Antibody Fv variants against the DWNN domain of RBBP6

The target is the DWNN domain of the mouse E3 ubiquitin-protein ligase RBBP6.

Target sequence: VHYKFSSKLNYDTVTFDGLHISLCDLKKQIMGREKLKAADSDLQITNAQTKEEYTDDNALIPKNSSVIVRRIP

Starting Fv, numbered sequentially along each chain: VH: EVQLVQSGAEVKKPGESLKISCKGSGYPSKSLIIGWVRQMPGKGLEWMGMIAVYVGATRYSPSFQGQVTISADKSITTAYLQWSSLKASDTAMYYCARSGYLDGASVLDPWGQGTLVTVSS VL: DIVMTQTPLSSPVTLGQPASISCRSSQSLLTTKGFSALSWLQQRPGQPPRLLIYKASDRFSGVPDRFSGSGAGTDFTLKISRVEAEDVGVYYCMQSYDFPVTFGGGTKVEIK

Predicted structure:
């Protein structure tokens, strides 16, 4: 999954094995890479091409999707 | 209980269009990914692609990219497989399957009952 | 694409005897989580495929314990300890390590 914070110009990448990742697991990986704590923040994740938001923690995001990330305190 | 129910069998002529459906019942619509699998008569299974129904994200097998269109209607939790111009070689059984997540692994379960498409002149 | 090679193509067996099906992948299916992203599917005559085994060795809910999977990385085996009449059908291995999803060519199990 290629992710970009809305305030940044470039995408970073979360890699995993398999076809898709849960929204919950994707958020954990992004927070870990960005050194964010779940107690202080949550993330809003939007598909970059369809502009639809992933809102269910059990939602599955296909590998190699591009997403836009917003930090929510 | 989660089920995938496919549209009925189709008999078509070459050059005609077709759209077949796969409806997920008992699923939270926001988490459903539906994959399409072709089985030509007497042959094995071929993965065609998939769609995350709620957000509309698609992935295609390179073998089927540009050959079919995969789409969805999230309001009725339904995925579609569509041809703009059928060929006789499109004669096959078409299955949908949920691309799911089981103990950290991607799996295909459950499967729909299949839609037989027959294309003949 | 990850190529999945299945042997044998056909496995005629005597009722009550074991059957063994081999699957080989063109690259490792071992994930960073420590399991192999390989599933086994059963397709009975006239029916859709159904999931038997995932993670190479984990039986799916409702699958009899006479079905067992083994192997890791690139080499995998499905075994049926005592073949029953209801086990007739075609068995496929499937990798879900990366896109596109790919299947083995299938192994037909039949009673001789």
């Amino acid at each position: 999954v290629h992710y970009k914070f809305s305030s940044k110009l470039n995408y970073d990448t979360v890699t995993f094995d398999g076809l898709h990742i849960s929204l919950c697991d994707l958020k954990k990986q992004i927070m870990g890479r960005e050194k964010l704590k779940a107690a202080d923040s949550d993330l809003q994740i939007t598909n970059a091409q369809t502009k639809e938001e992933y809102t269910d923690d059990n939602a599955l995001i296909p590998k190699n999707s591009s997403v836009i990330v917003r930090r929510i305190p | 209980e989660v089920q995938l129910v496919q549209s009925g069998a189709e008999v078509k002529k070459p050059g005609e269009s077709l759209k077949i459906s796969c409806k997920g019942s008992g699923y939270p619509s926001k988490s459903l990914i539906i994959g399409w699998v072709r089985q030509m008569p007497g042959k094995g299974l071929e993965w065609m692609g998939m769609i995350a129904v709620y957000v509309g994200a698609t992935r295609y097998s390179p073998s089927f990219q540009g050959q079919v269109t995969i789409s969805a209607d999230k309001s009725i939790t339904t995925a579609y497989l569509q041809w703009s111009s059928l060929k006789a070689s499109d004669t096959a059984m078409y299955y949908c399957a949920r691309s799911g997540y089981l103990d950290g692994a991607s799996v295909l379960d459950p499967w729909g009952q299949g839609t037989l498409v027959t294309v003949s002149s | 694409d990850i190529v999945m090679t299945q042997t044998p193509l056909s496995s005629p067996v005597t009722l009550g005897q074991p059957a063994s099906i081999s699957c080989r992948s063109s690259q490792s299916l071992l994930t960073t989580k420590g399991f192999s992203a390989l599933s086994w599917l059963q397709q009975r005559p006239g029916q859709p495929p159904r999931l038997l085994i995932y993670k190479a060795s984990d039986r799916f809910s409702g699958v009899p314990d006479r079905f067992s999977g083994s192997g890791a990385g690139t080499d995998f085996t499905l075994k049926i300890s005592r073949v029953e009449a209801e086990d007739v059908g075609v068995y496929y291995c499937m990798q879900s390590y990366d896109f596109p999803v790919t299947f083995g060519g299938g192994t037909k199990v039949e009673i001789k």

All structures and changes in binding are computational predictions, and none has been confirmed by measurement.

(1) Put simply, heavy G100->T is predicted to leave the binder sticking about as tightly as the starting design, which remains the parent. Both residues at this CDR-H3 position only graze target H20 and L60, so the added side chain seems to find little to engage.

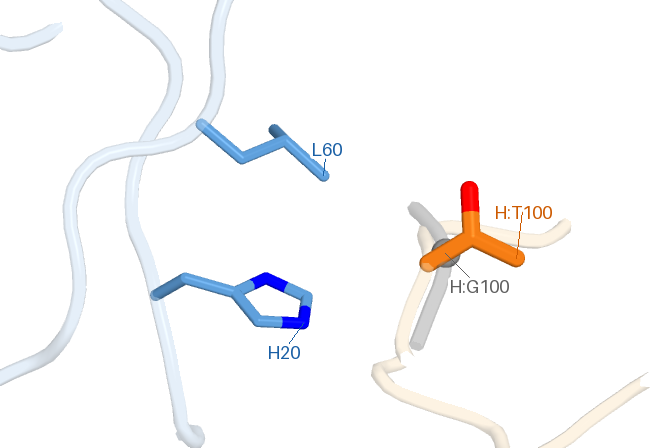
Heavy G100->T near target H20 and L60, with the old residue in gray, the new in orange and the target residues in blue. Throughout, dashed lines are the polar contacts of just the one model drawn; only those that persist from model to model count as bonds in the text.

(2) Heavy V55->W with light S96->M pushes predicted binding sharply downward, and the parent is kept. In the parent, the CDR-H2 valine rests against target E52 and Y54 while its backbone hydrogen-bonds to target T50, and the CDR-L3 serine lies against target L19. The mutant cannot be placed reliably on the target. Both replacements are larger, so crowding is plausible, but neither can be blamed individually.

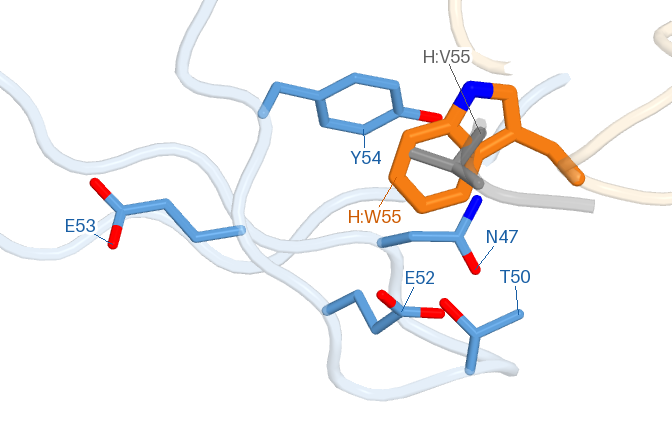
Heavy V55->W with target N47, T50, E52, E53 and Y54.

(3) Relative to the parent, heavy P28->R with heavy V55->I seems to leave modelled complex formation unaffected. Neither residue at position 28, in CDR-H1, makes lasting contact. Isoleucine, branched like valine, preserves the contacts at position 55 and also reaches target N47. A small enlargement appears tolerable here, but the pair is not carried forward.

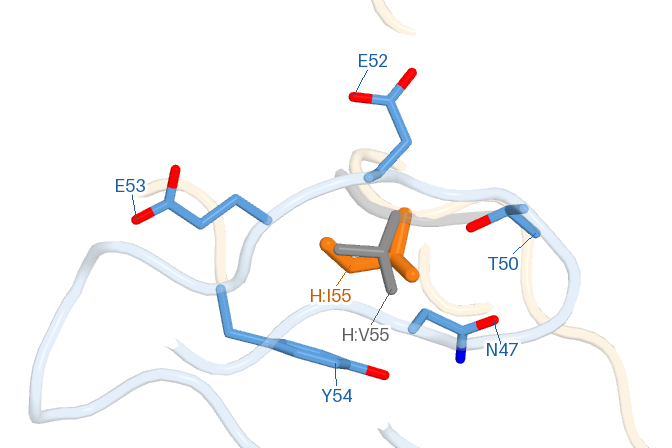
Heavy V55->I with target N47, T50, E52, E53 and Y54.

(4) In the mutant carrying heavy Y54->H and heavy S99->L, interaction with the target is expected to be essentially unaffected. Position 54 in CDR-H2 stays at the fringe of the interface. In CDR-H3, leucine trades the serine's hydrogen bond to target H20 for packing against target L19 and H20, which may be a roughly even exchange. The parent stands.

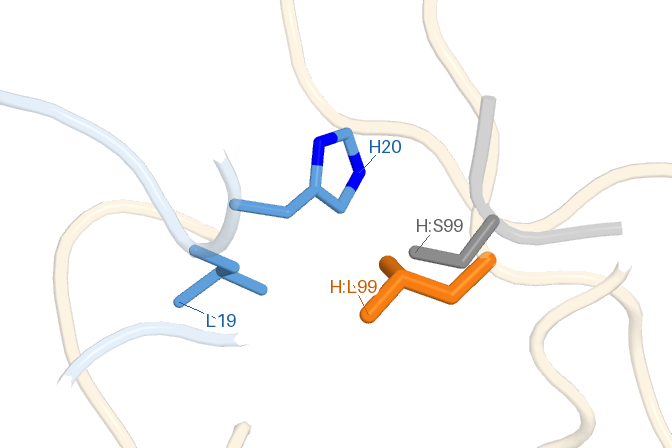
Heavy S99->L beside target L19 and H20.

(5) With light L30->N, predicted affinity will probably stay put. The CDR-L1 leucine has no persistent partner on the target, and asparagine merely brushes target D17, so polarity seems to matter little at this distance. The mutation is set aside.

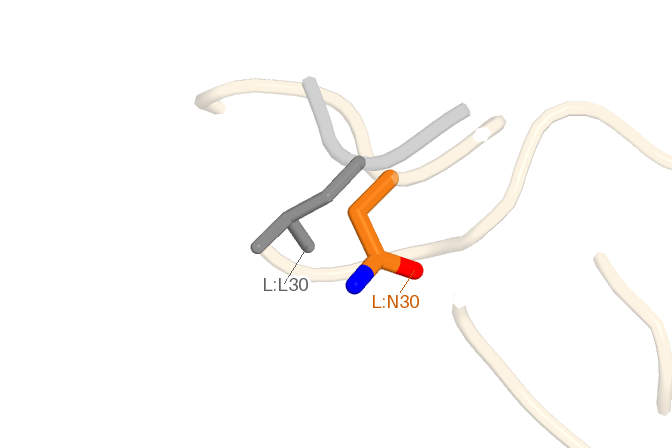
Light L30->N, with no target residue near enough to be drawn.

(6) The prediction for heavy A57->F with light Y97->M is slightly improved binding. In CDR-H2, phenylalanine keeps the alanine's contact with target P62 and extends to target N47; aromatic rings generally pack well against proline. In CDR-L3, methionine gives up the tyrosine's hydrogen bond to target D17 but still lies against that residue. Its backbone retains a hydrogen bond with target G18 and adds one to target K63. Heavy R59, meanwhile, loses its contacts with target P62, N64 and S65. This mutant alone cannot apportion the credit, and both mutations pass into the new parent.

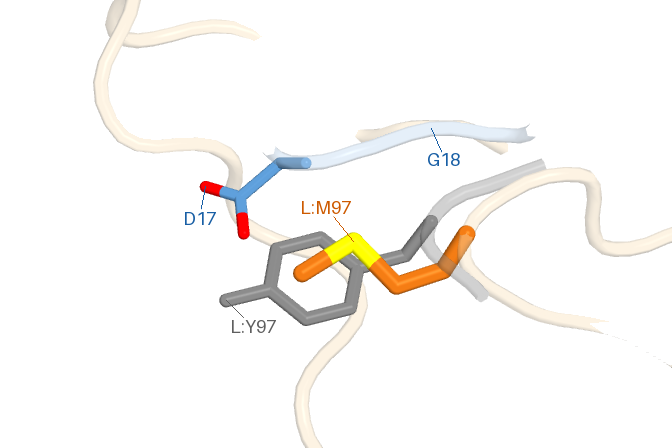
Light Y97->M beside target D17 and G18.

(7) Put simply, heavy A52->V is predicted to make the binder stick more tightly. The CDR-H2 alanine touches target P62 in the starting design but no longer does so steadily in the parent. Valine restores that contact, probably because its two extra methyl groups span the gap to the nonpolar ring. Although a few other contacts lapse, including that of heavy M50 with the same proline, this mutant becomes the parent.

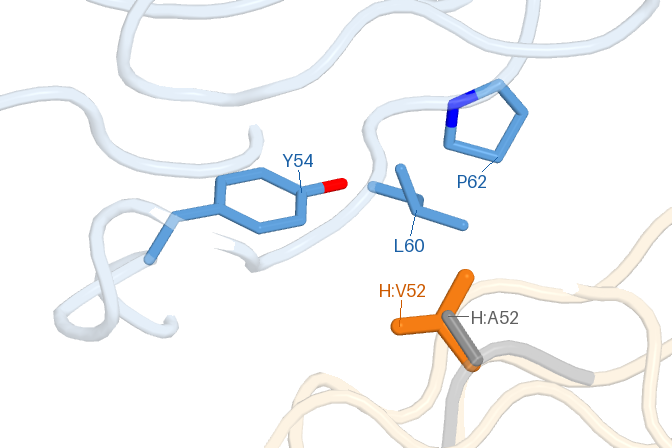
Heavy A52->V with target Y54, L60 and P62.

(8) Heavy R59->I with heavy S99->N moves computed binding in neither direction, and the parent is retained. In CDR-H2, isoleucine replaces the arginine's hydrogen bond to the backbone of target K63 with packing against target P62. Asparagine hydrogen-bonds to target H20 as serine does. The new packing may offset the hydrogen bonds lost here and elsewhere.

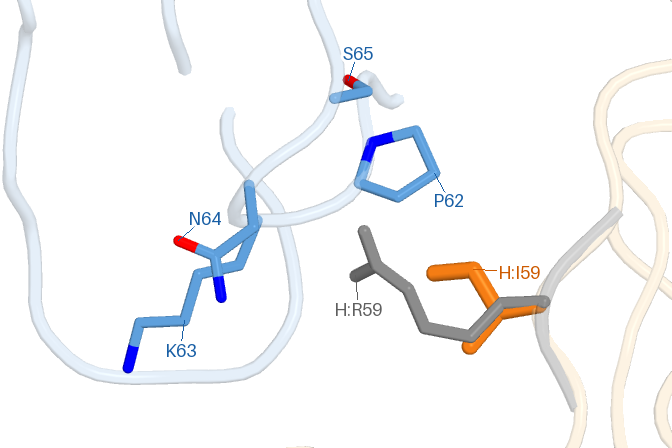
Heavy R59->I with target P62, K63, N64 and S65.

(9) Relative to the parent, light T32->K appears to leave predicted complex formation unchanged, and it is not adopted. This CDR-L1 position keeps its backbone hydrogen bond to target D17, while the side-chain hydrogen bond gives way to packing. No salt bridge appears, which may explain why a positive charge beside the aspartate brings no benefit.

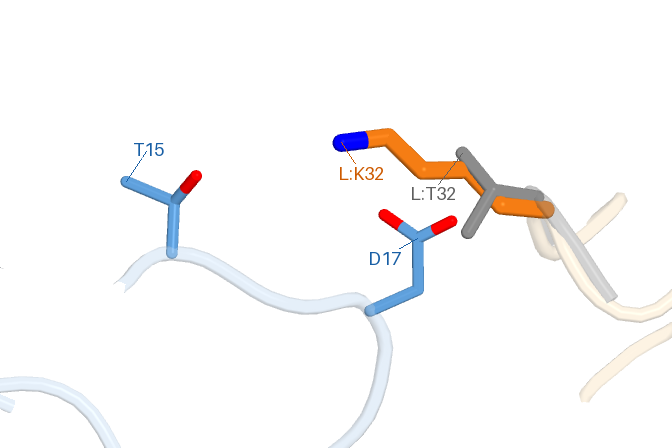
Light T32->K near target T15 and D17.

(10) Under the light M97->Y reversion, interaction with the target is predicted to be disfavored, so methionine stays. Tyrosine recovers its hydrogen bond to target D17 and keeps the backbone bonds to target G18 and K63, so its own contacts do not explain the decline. Elsewhere, heavy Y101 loses a hydrogen bond to the backbone of target H20, and light F99 parts from target P62, hinting that the rigid ring shifts the fit. Tested alone in this background, the position favors methionine.

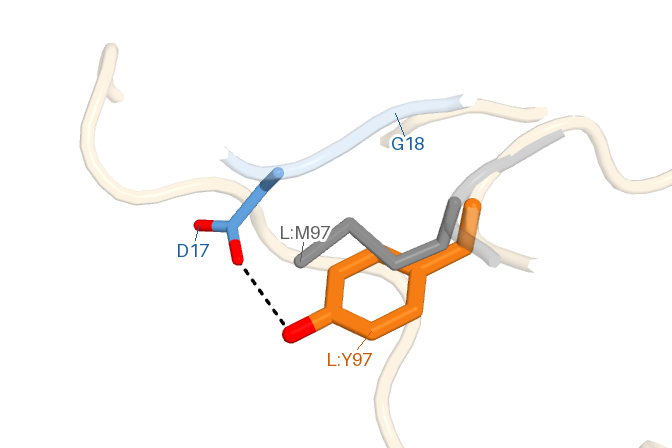
Light M97->Y beside target D17 and G18.

(11) With heavy S99->D and heavy G100->V, computed affinity will probably hold steady. Aspartate keeps the hydrogen bond to target H20 and adds packing against it, while valine only skims target L60. Heavy S106 loses its hydrogen bond to the backbone of target L19, possibly cancelling any gain. The parent is unchanged.

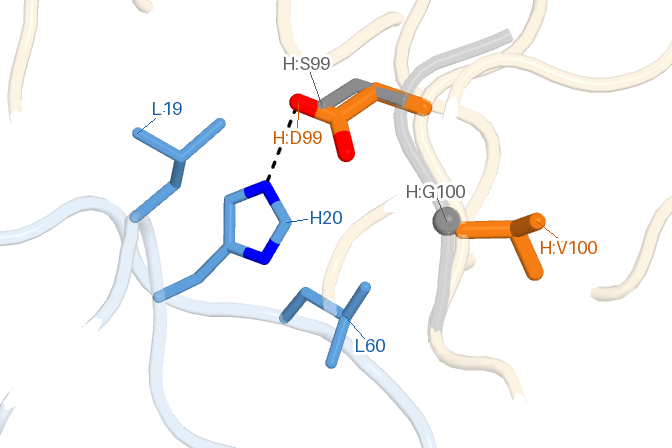
Heavy S99->D and G100->V with target L19, H20 and L60.

(12) The prediction for heavy G100->V alone is essentially unaltered binding, and the parent again stands. Like glycine and threonine, valine hardly reaches the target from here. Its neutrality suggests that the aspartate in the preceding mutant also has little net effect.

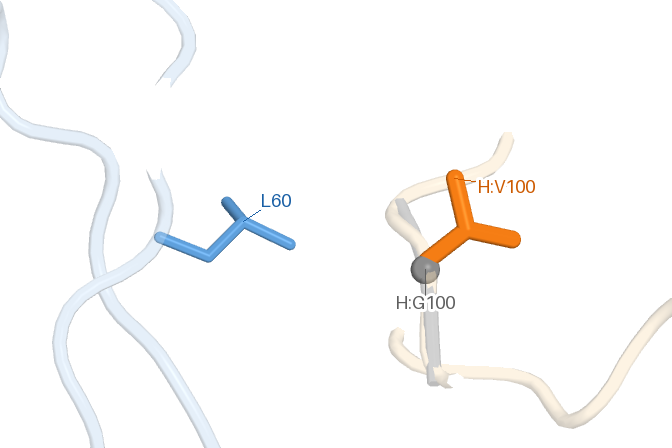
Heavy G100->V near target L60.

(13) Heavy S99->E is expected to make the binder hold the target more tightly. Glutamate preserves the serine's hydrogen bond to target H20 and also packs against that histidine, while heavy M50 regains target P62. Aspartate makes the same kinds of contact with the histidine without evident benefit, so charge alone is an unlikely explanation. The extra methylene may let the carboxylate meet the ring with better geometry. This mutant becomes the parent.

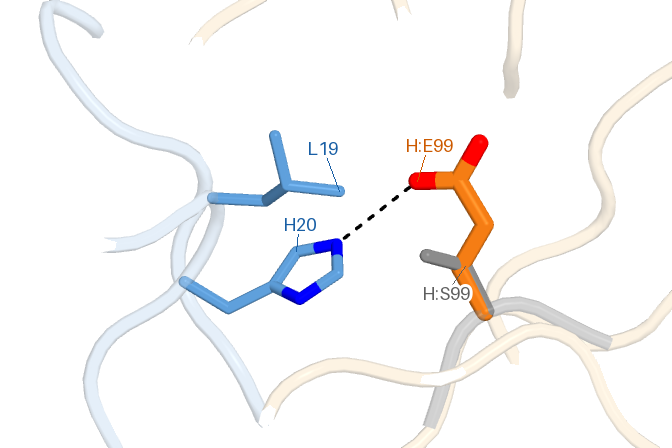
Heavy S99->E beside target L19 and H20.

(14) Heavy I33->V with heavy Y101->L nudges predicted binding slightly upward, and both are kept. The two smaller side chains, in CDR-H1 and CDR-H3 respectively, still rest against target L60, although leucine lacks the tyrosine's hydrogen bond to the backbone of target H20. Heavy S31 gains contact with target N58, while several other contacts disappear. These changes do not clearly explain the gain, and neither mutation can be credited alone.

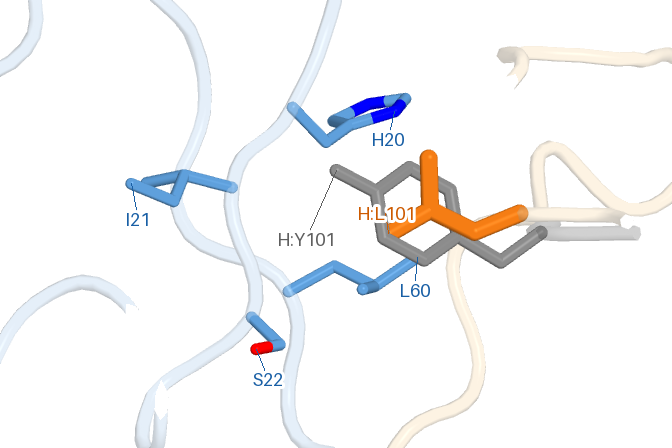
Heavy Y101->L with target H20, I21, S22 and L60.

This last mutant is the best of the series and is predicted to bind far better than the starting design. It carries heavy I33->V, A52->V, A57->F, S99->E and Y101->L, together with light Y97->M.

Final Fv: VH: EVQLVQSGAEVKKPGESLKISCKGSGYPSKSLVIGWVRQMPGKGLEWMGMIVVYVGFTRYSPSFQGQVTISADKSITTAYLQWSSLKASDTAMYYCAREGLLDGASVLDPWGQGTLVTVSS VL: DIVMTQTPLSSPVTLGQPASISCRSSQSLLTTKGFSALSWLQQRPGQPPRLLIYKASDRFSGVPDRFSGSGAGTDFTLKISRVEAEDVGVYYCMQSMDFPVTFGGGTKVEIK

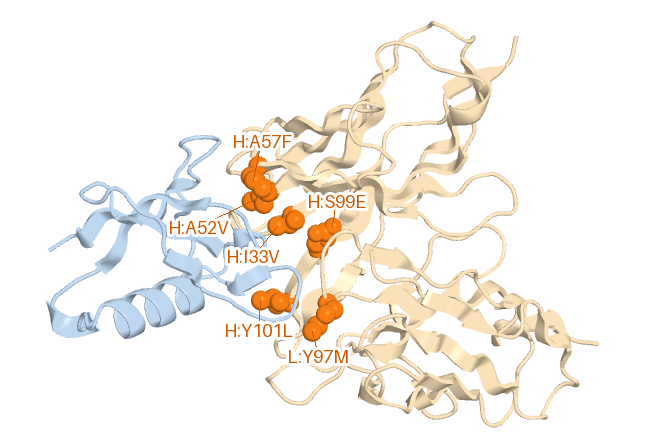
The final complex, with the target in pale blue, the binder in pale orange and the side chains that differ from the start as orange spheres.

The predictions favor a binder that covers target P62, L60 and L19 with mostly nonpolar side chains. Heavy M50, V52 and F57 surround the proline, heavy V33 and L101 meet target L60, and light F99 and V101, with light S96 and heavy S106, cover target L19. The best-supported individual choices are a compact branched valine at heavy 52, a glutamate at heavy 99 facing target H20, and a flexible methionine at light 97. Polar contacts complete the interface, including salt bridges from heavy K74 to target E52 and from light D98 to target K63, although neither bridge is probed by mutation.

The predictions disfavor tyrosine at light 97 and, strongly, the bulky pairing of tryptophan at heavy 55 with methionine at light 96. They show no benefit from the mutations tried at the marginal positions heavy 28, 54 and 100 and light 30, or from placing a lysine at light 32 beside target D17.